# Mutating a nanobody against a DUF4830 protein

The target is a DUF4830 domain-containing protein from Paenibacillaceae.

Target sequence: MKKLRTIIIPLFLIFLLGCSDEEISDNSKKEYSKAEQFITDMGYLIISNEGIVSEYLLDKKLLTEMPYIQYWSVQSVDPIDYIGKEITTSKLIVKNHPLDNEKDNTKKQTLIFLLEADDEVIGGYSFPDFDELHMGWVYTIDGKTLEELTGEAFPNWSKEWNLKYK

Starting nanobody, numbered sequentially rather than by an antibody scheme: EVQLVESGGRLVRTGGSLRLSCAASGFTFSLFFDGWFRQAPGKEREVVAAIIVFIDRIWHADSVKGRFTISRDNAKNTVYLQMNSLKPEDTAVYYCAARLDFGYYSEEYIYWGQGTQVTVSS

The predicted pose of the binder on its target:
């Protein structure tokens, strides 16, 4: 919303203090959390903010364990730079996302999970908001598969990842 | 070697409660799919409840919603099924199952326990 239509209702306070109109301006702005601002900046429509759903201290051994290997596999940042930091994960439900159109996504909305460290959004991942039980690997925030992101088929990617972080 | 061992199944009266446990060894139980299945005599195995960790979602079949609750304890490498308000139709062998792999397609990567018998008497 770019414009606020303001109806100025002057208060009648002038009887003892002289006549003046007070202009009441409406400066209300929607305040977004850092997570919400990140999502809206990417062009997605927030349906629901489910809040923080996970907190953990990242260490190297987590990078080769489920589910953390999934989370970190689809990031543009290097996980090594975050070892020893507290990671929080916020869950949001959005529309206007490429995964809205995935087969069997009848709700046509997408789950986004944002990773935060040091009060900054550092990355995240997404998954279609299926009604039915579905399993699979997570997607990047913008809906790409691991193979699309890395150019590698999963078995080779997995081998190289485990060698790097083992 | 990956192993899943169920326990806690027994005979219980209608309306009773049970808690099933599934202990895992040979891998970290922080899996992206932890599920309980059941098979009644003469019926196909069906999924009862699942934890989908990476999307922060717990799923229950319609037939058990409000009565059964799946949970896990990562420190103990154990998944639980709390079963309340049990009915005779809940009588079945209950199995836990997990995927060690990323779980795209292959049923080769579904690991099953031996099962634990739950019998609910009238």
């Amino acid at each position: 919303m770019k414009k606020l239509r303001t109806i100025i209702i002057p208060l009648f306070l002038i009887f003892l203090l002289g006549c003046s109109d007070e202009e009441i301006s409406d400066n209300s702005k929607k305040e977004y959390s850092k997570a919400e601002q990140f999502i809206t900046d990417m062009g997605y429509l927030i349906i629901s903010n489910e809040g923080i759903v996970s907190e953990y201290l990242l260490d190297k051994k987590l990078l080769t364990e489920m589910p953390y290997i999934q989370y970190w596999s689809v990031q543009s940042v290097d996980p090594i730079d975050y070892i020893g930091k507290e990671i929080t994960t916020s869950k949001l439900i959005v529309k206007n996302h490429p995964l809205d159109n995935e087969k069997d996504n009848t709700k046509k909305q997408t789950l986004i999970f944002l990773l935060e460290a040091d009060d900054e959004v550092i990355g995240g991942y997404s998954f279609p908001d299926f009604d039915e039980l579905h399993m699979g690997w997570v997607y990047t925030i913008d809906g790409k598969t691991l193979e699309e992101l890395t150019g590698e088929a999963f078995p080779n990617w997995s081998k190289e990842w485990n060698l790097k972080y083992k | 070697e990956v192993q899943l061992v169920e326990s806690g199944g027994r005979l219980v009266r209608t309306g009773g409660s049970l808690r099933l446990s599934c202990a895992a060894s040979g891998f970290t139980f922080s899996l992206f799919f932890d599920g309980w299945f059941r098979q009644a005599p003469g019926k196909e195995r069906e999924v009862v409840a699942a934890i989908i960790v990476f999307i922060d979602r717990i799923w229950h079949a319609d037939s058990v919603k409000g009565r059964f609750t799946i949970s896990r304890d990562n420190a103990k490498n154990t998944v639980y099924l709390q079963m309340n308000s049990l009915k005779p139709e809940d009588t079945a062998v209950y199995y836990c199952a997990a995927r060690l792999d990323f779980g795209y397609y292959s049923e080769e990567y579904i690991y099953w326990g031996q099962g634990t018998q739950v019998t609910v008497s009238s």

All structures here are computer models, and the effects on binding are predicted from them rather than measured.

## CDR2 and its neighboring loops

What does V53P+D56K+L100I do to the starting design? The binder's Val53 rests on target Pro67, Asp56 meets target Val53 and makes a backbone hydrogen bond to target Lys91, and Leu100 grazes target Met66. Predicted binding is much weaker, so the start remains the baseline. No reliable pose emerges. Proline may distort CDR2, though the other mutations could also be responsible.

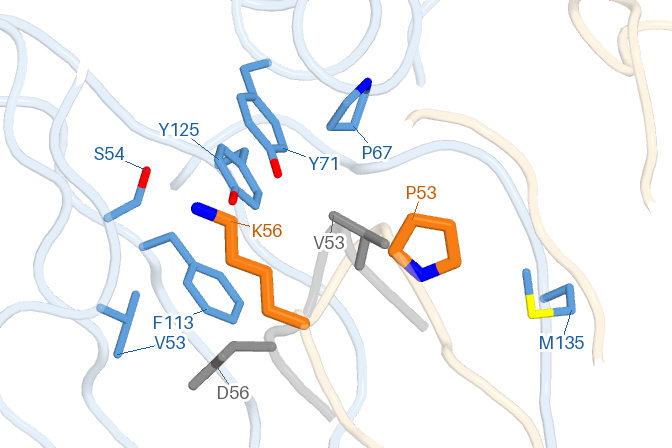
D56K and V53P laid onto the starting pose near target Val53, Pro67 and Tyr71, with old side chains gray, new ones orange and target residues blue. Dashes in these pictures mark polar contacts in a single prediction; only those that persist from model to model count as bonds in the text.

How does F33A+F54V+Y105S fare? The binder's Phe33 lies against target Leu133 and Met135, Phe54 sits among target Gln70, Tyr71, Phe127 and Val138, and Tyr105 has no steady partner. Predicted binding is stronger, and this variant becomes the baseline.

Val54 keeps most of the old packing and forms a backbone hydrogen bond to target Tyr71, while Ala33 and Ser105 make little contact. The pose shifts, and binder Gly103 and Tyr104 hydrogen-bond to the target backbone at Trp137 and Val138. Smaller side chains may let the loops settle differently, but no single mutation can take the credit.

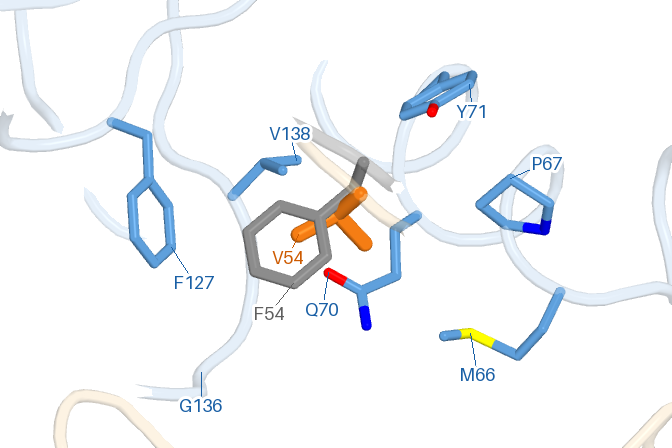
F54V among target Gln70, Tyr71, Phe127 and Val138.

What happens with V54E+R99F? The binder's Val54 contacts target Gln70, Tyr71 and Val138, and Arg99 leans on target Met135. The pair makes predicted binding far weaker. In a shifted pose, Phe99 still reaches target Met135, but Glu54 retains only its packing against target Tyr71. A charge may be costly in this largely nonpolar spot.

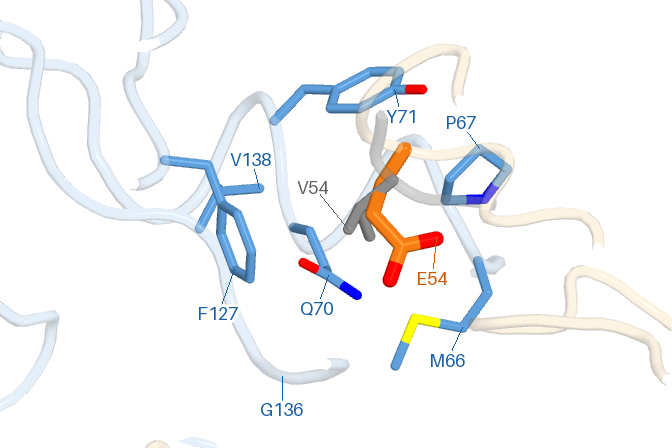
V54E beside target Gln70, Tyr71 and Val138.

What about F27M+I55E+W59Y? The binder's Phe27 has no lasting contact, Ile55 nestles against target Leu111, Phe113 and Phe127, and Trp59 covers target Leu133. Predicted binding is much weaker, with no dependable pose. Glu55 is a likely culprit, since a carboxylate would give up water to face three hydrophobic side chains.

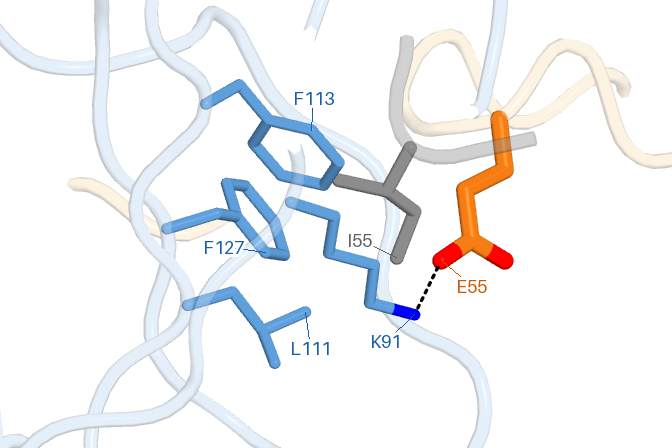
I55E near target Lys91, Leu111, Phe113 and Phe127.

## The target loop around Leu133 and Met135

How does the interface respond to R57G+D101P+F102Y? The binder's Arg57 forms a salt bridge with target Asp129 and hydrogen-bonds to the backbone of target Phe130. In CDR3, Asp101 touches target Gly136 and Phe102 touches target Phe154. The result is far weaker predicted binding, and the nanobody cannot be placed with confidence. Glycine cannot supply arginine's polar contacts, and proline may strain CDR3.

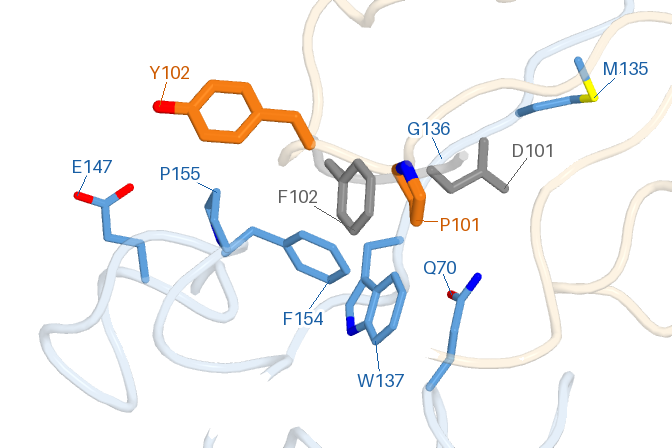
D101P and F102Y near target Gly136, Trp137 and Phe154.

What does I52N+F102H change? The binder's Ile52 sits against target Leu133 and Met135, and Phe102 against target Phe154. Predicted binding is weaker. The pose moves, and His102 hydrogen-bonds to the target backbone at Trp137 and Val138, but Asn52 makes only glancing contacts and binder Gly103 loses its backbone bond. The new bonds may not repay the lost hydrophobic packing.

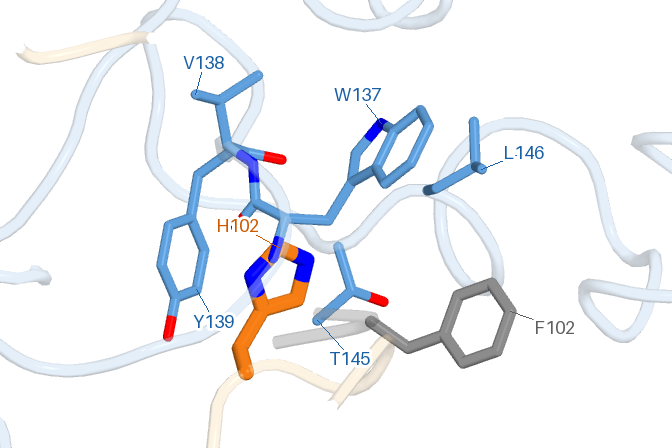
F102H near target Trp137, Val138, Tyr139 and Thr145, with the old binder laid onto the new pose.

What comes of W59L+E107L? The binder's Trp59 contacts target Leu133, and Glu107 contacts target Met135. This variant is predicted to bind much more weakly and yields no trustworthy pose. Leucine may be too small to replace tryptophan's broad ring, although removing the charge at 107 could matter too.

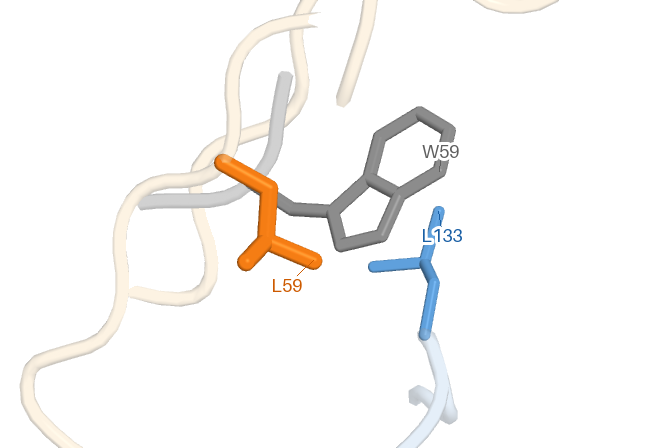
W59L beside target Leu133.

## The CDR3 and CDR2 contact patches

Where does D34L+Y104R+Y109F lead? The binder's Asp34 and Tyr109 only brush target Met135. Its Tyr104 lies among target Trp137, Val138, Tyr139, Thr145 and Phe154, hydrogen-bonding to the target backbone at Val138 and Leu146. Predicted binding comes out far weaker.

Arg104 forms salt bridges with target Glu102 and Glu148, but the pose shifts and binder Phe32, Asp101 and Gly103 lose contacts. The new charge pairs apparently do not offset the wider rearrangement.

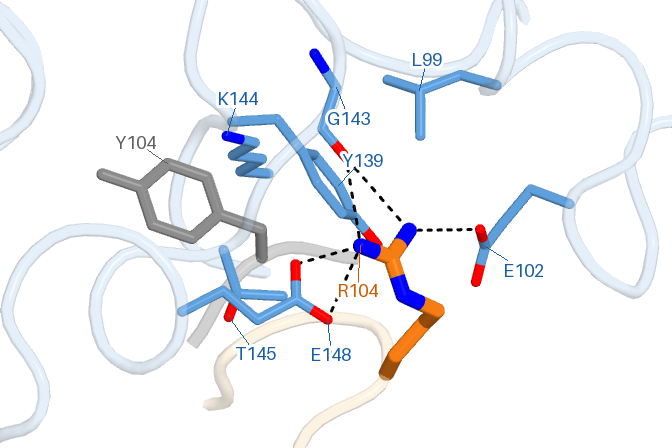
Y104R near target Glu102, Thr145 and Glu148, with the old binder laid onto the new pose.

How does I52L+I55A compare with the baseline? The binder's Ile52 touches target Leu133 and Met135, while Ile55 touches target Leu111, Phe113 and Phe127. Predicted binding is much weaker, and no convincing pose appears. Alanine probably covers too little of its hydrophobic patch, and leucine's different branching may add to the cost.

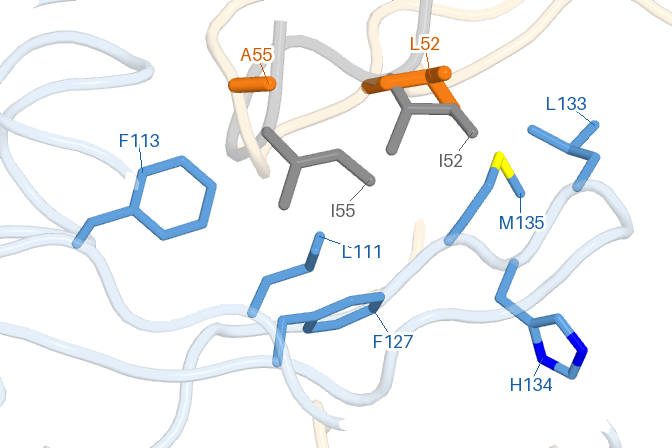
I55A and I52L near target Leu111, Phe113, Phe127, Leu133 and Met135.

What is the effect of S30D+I55P+Y104I? The binder's Ser30 skims target Thr64, Glu65 and Met66, Ile55 occupies the patch around target Phe113, and Tyr104 lies beside target Trp137. Much weaker predicted binding follows, with the pose unresolved. Every replacement of Ile55 so far accompanies a large loss, which suggests it matters, though none is tested alone.

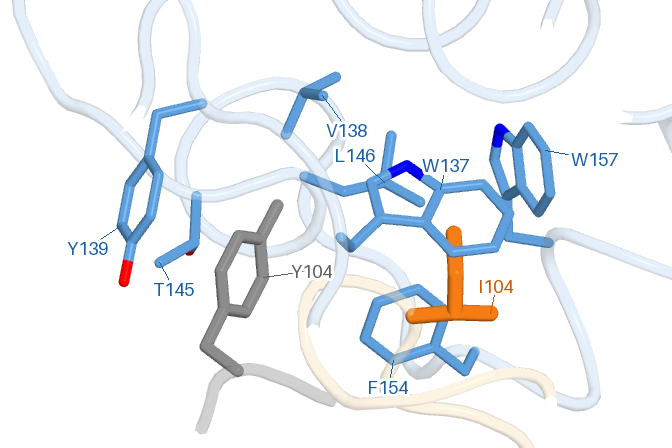
Y104I laid onto the baseline pose near target Trp137, Val138, Tyr139 and Phe154.

What does I52D+F102Y bring? In the baseline, binder Ile52 meets target Leu133 and Met135, and Phe102 meets target Phe154. The variant has weaker predicted binding. Tyr102 keeps its partner, but Asp52 loses target Leu133 and nearby binder Ile55 loses target Leu111. As with asparagine, a polar residue at 52 seems poorly matched to this greasy surface.

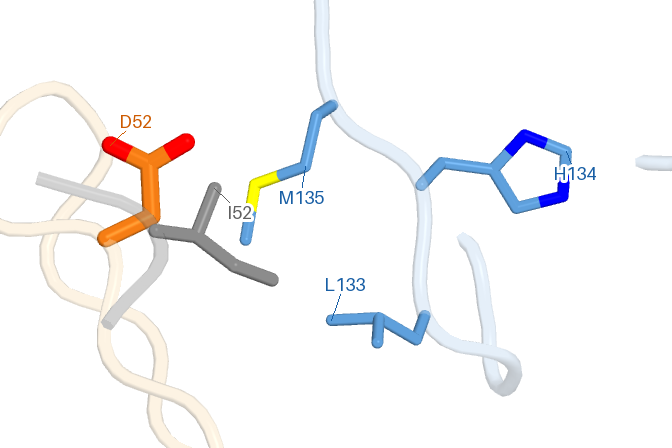
I52D beside target Leu133, His134 and Met135.

How does V54R+D101Y+Y104M turn out? The binder's Val54 sits by target Gln70, Tyr71 and Val138, Asp101 by target Gly136, and Tyr104 by target Trp137 and its neighbors. Predicted binding is far weaker. There is no reliable pose to inspect, but a long, charged arginine may fit badly in valine's place.

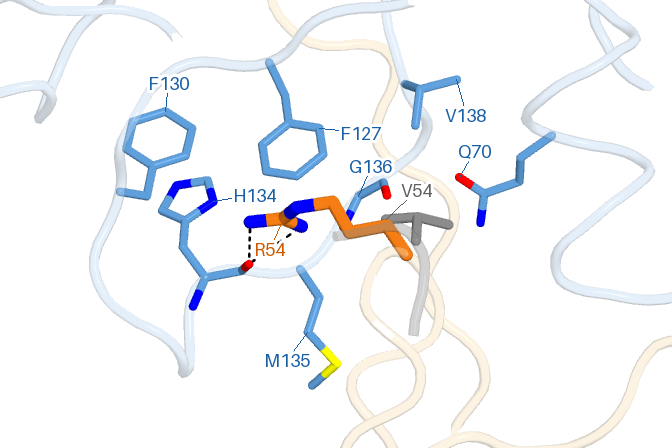
V54R near target Gln70, Phe127 and Val138.

## CDR1 and the surface around target Trp137

What follows from F29I+F32W+Y104V? The binder's Phe29 grazes target Thr64, Phe32 rests on target Met66, and Tyr104 spans the surface around target Trp137 and Phe154. Predicted binding is weaker. Trp32 keeps its partner, but Ile29 and Val104 find no steady ones, and the shifted pose loses backbone bonds from binder Val54 and Gly103. The trouble may be that nothing replaces the lost contacts.

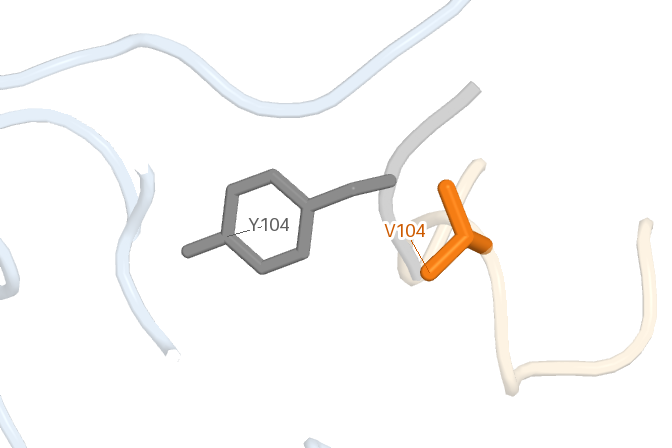
Y104V with the old binder laid onto the new pose and no target residue close enough to draw.

What happens under R57W+Y104W? The binder's Arg57 bonds to target Asp129 and Phe130, and Tyr104 to the target backbone at Val138 and Leu146. Predicted binding is much weaker, without a credible pose. Tryptophan cannot reproduce the salt bridge, and its bulk may be awkward at either site.

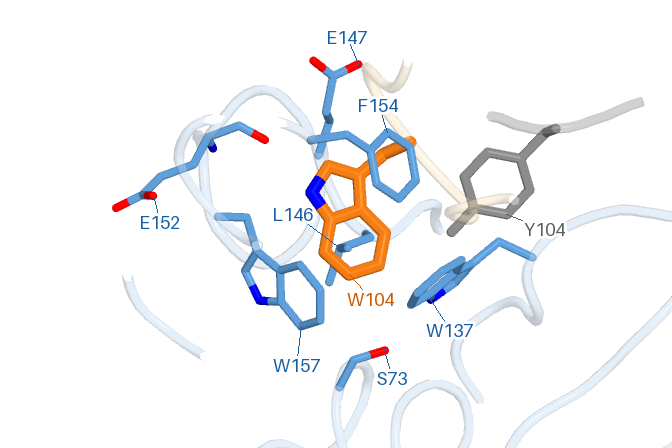
Y104W laid onto the baseline pose near target Trp137, Leu146 and Phe154.

How does R99V+Y104D fare? The binder's Arg99 leans on target Met135, and Tyr104 contacts target Trp137, Val138, Tyr139, Thr145 and Phe154. Predicted binding is stronger, making this the new baseline.

Val99 keeps target Met135, while Asp104 only brushes target Thr145. Binder Val54 and Gly103 again lose their backbone bonds, but this time the shifted pose brings binder Phe29 onto target Thr64 and Phe154, and Leu31 onto target Met66. The gain plausibly comes from this repositioning, though the contacts do not reveal which mutation drives it.

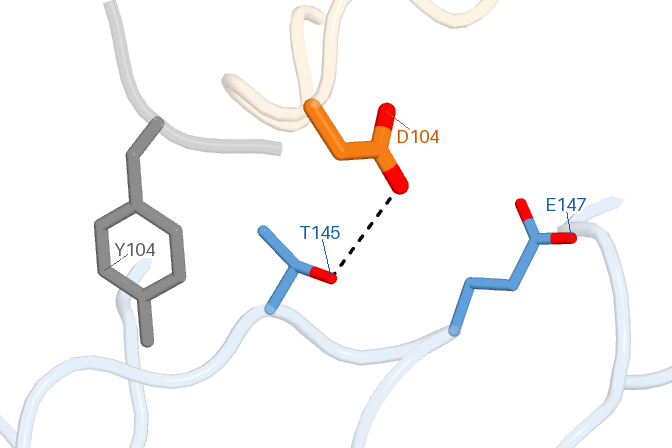
Y104D near target Thr145 and Glu147, with the old binder laid onto the new pose.

## The whole interface

The best design carries F33A+F54V+R99V+Y104D+Y105S. Its predicted binding is much stronger than the start's, and its modelled interface is moderately confident.

Final sequence: EVQLVESGGRLVRTGGSLRLSCAASGFTFSLFADGWFRQAPGKEREVVAAIIVVIDRIWHADSVKGRFTISRDNAKNTVYLQMNSLKPEDTAVYYCAAVLDFGDSSEEYIYWGQGTQVTVSS

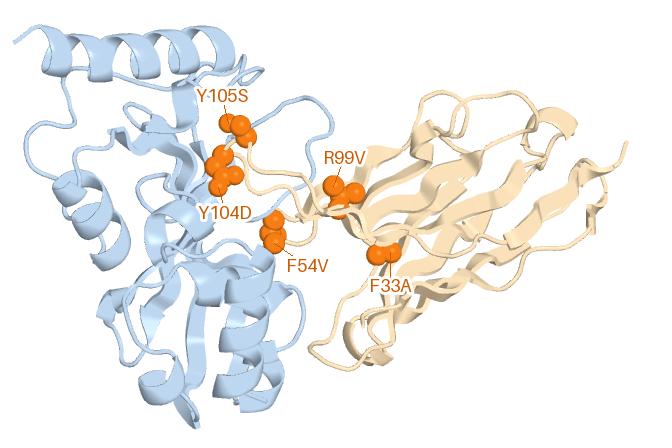
The final complex, with the target pale blue, the binder pale orange and side chains that differ from the start as orange spheres.

The predictions favor a hydrophobic CDR2. Compact Val54 suits target Gln70, Tyr71 and Val138, Ile55 covers target Leu111, Phe113 and Phe127, and Ile52 and Trp59 meet target Leu133. Beside them, binder Arg57 supplies a positive charge for target Asp129.

In the other loops, the favored pose puts nonpolar Leu31 and Phe32 on target Met66, Val99 on target Met135, and Leu100 and Phe102 on target Trp137 and Phe154, with binder Phe29 also reaching that phenylalanine. Backbone hydrogen bonds join binder Ser30 to target Thr64 and Met66, and binder Asp101 to target Trp137.

Because the mutations come in groups, advice on single binder positions is tentative. The predictions argue against polar residues at 52, charges at 54, a small, charged or proline residue at 55, and giving up Arg57 or Trp59. They do not require every large side chain to stay: even the well-connected Tyr104 can go when the rest of the nanobody gains packing in exchange.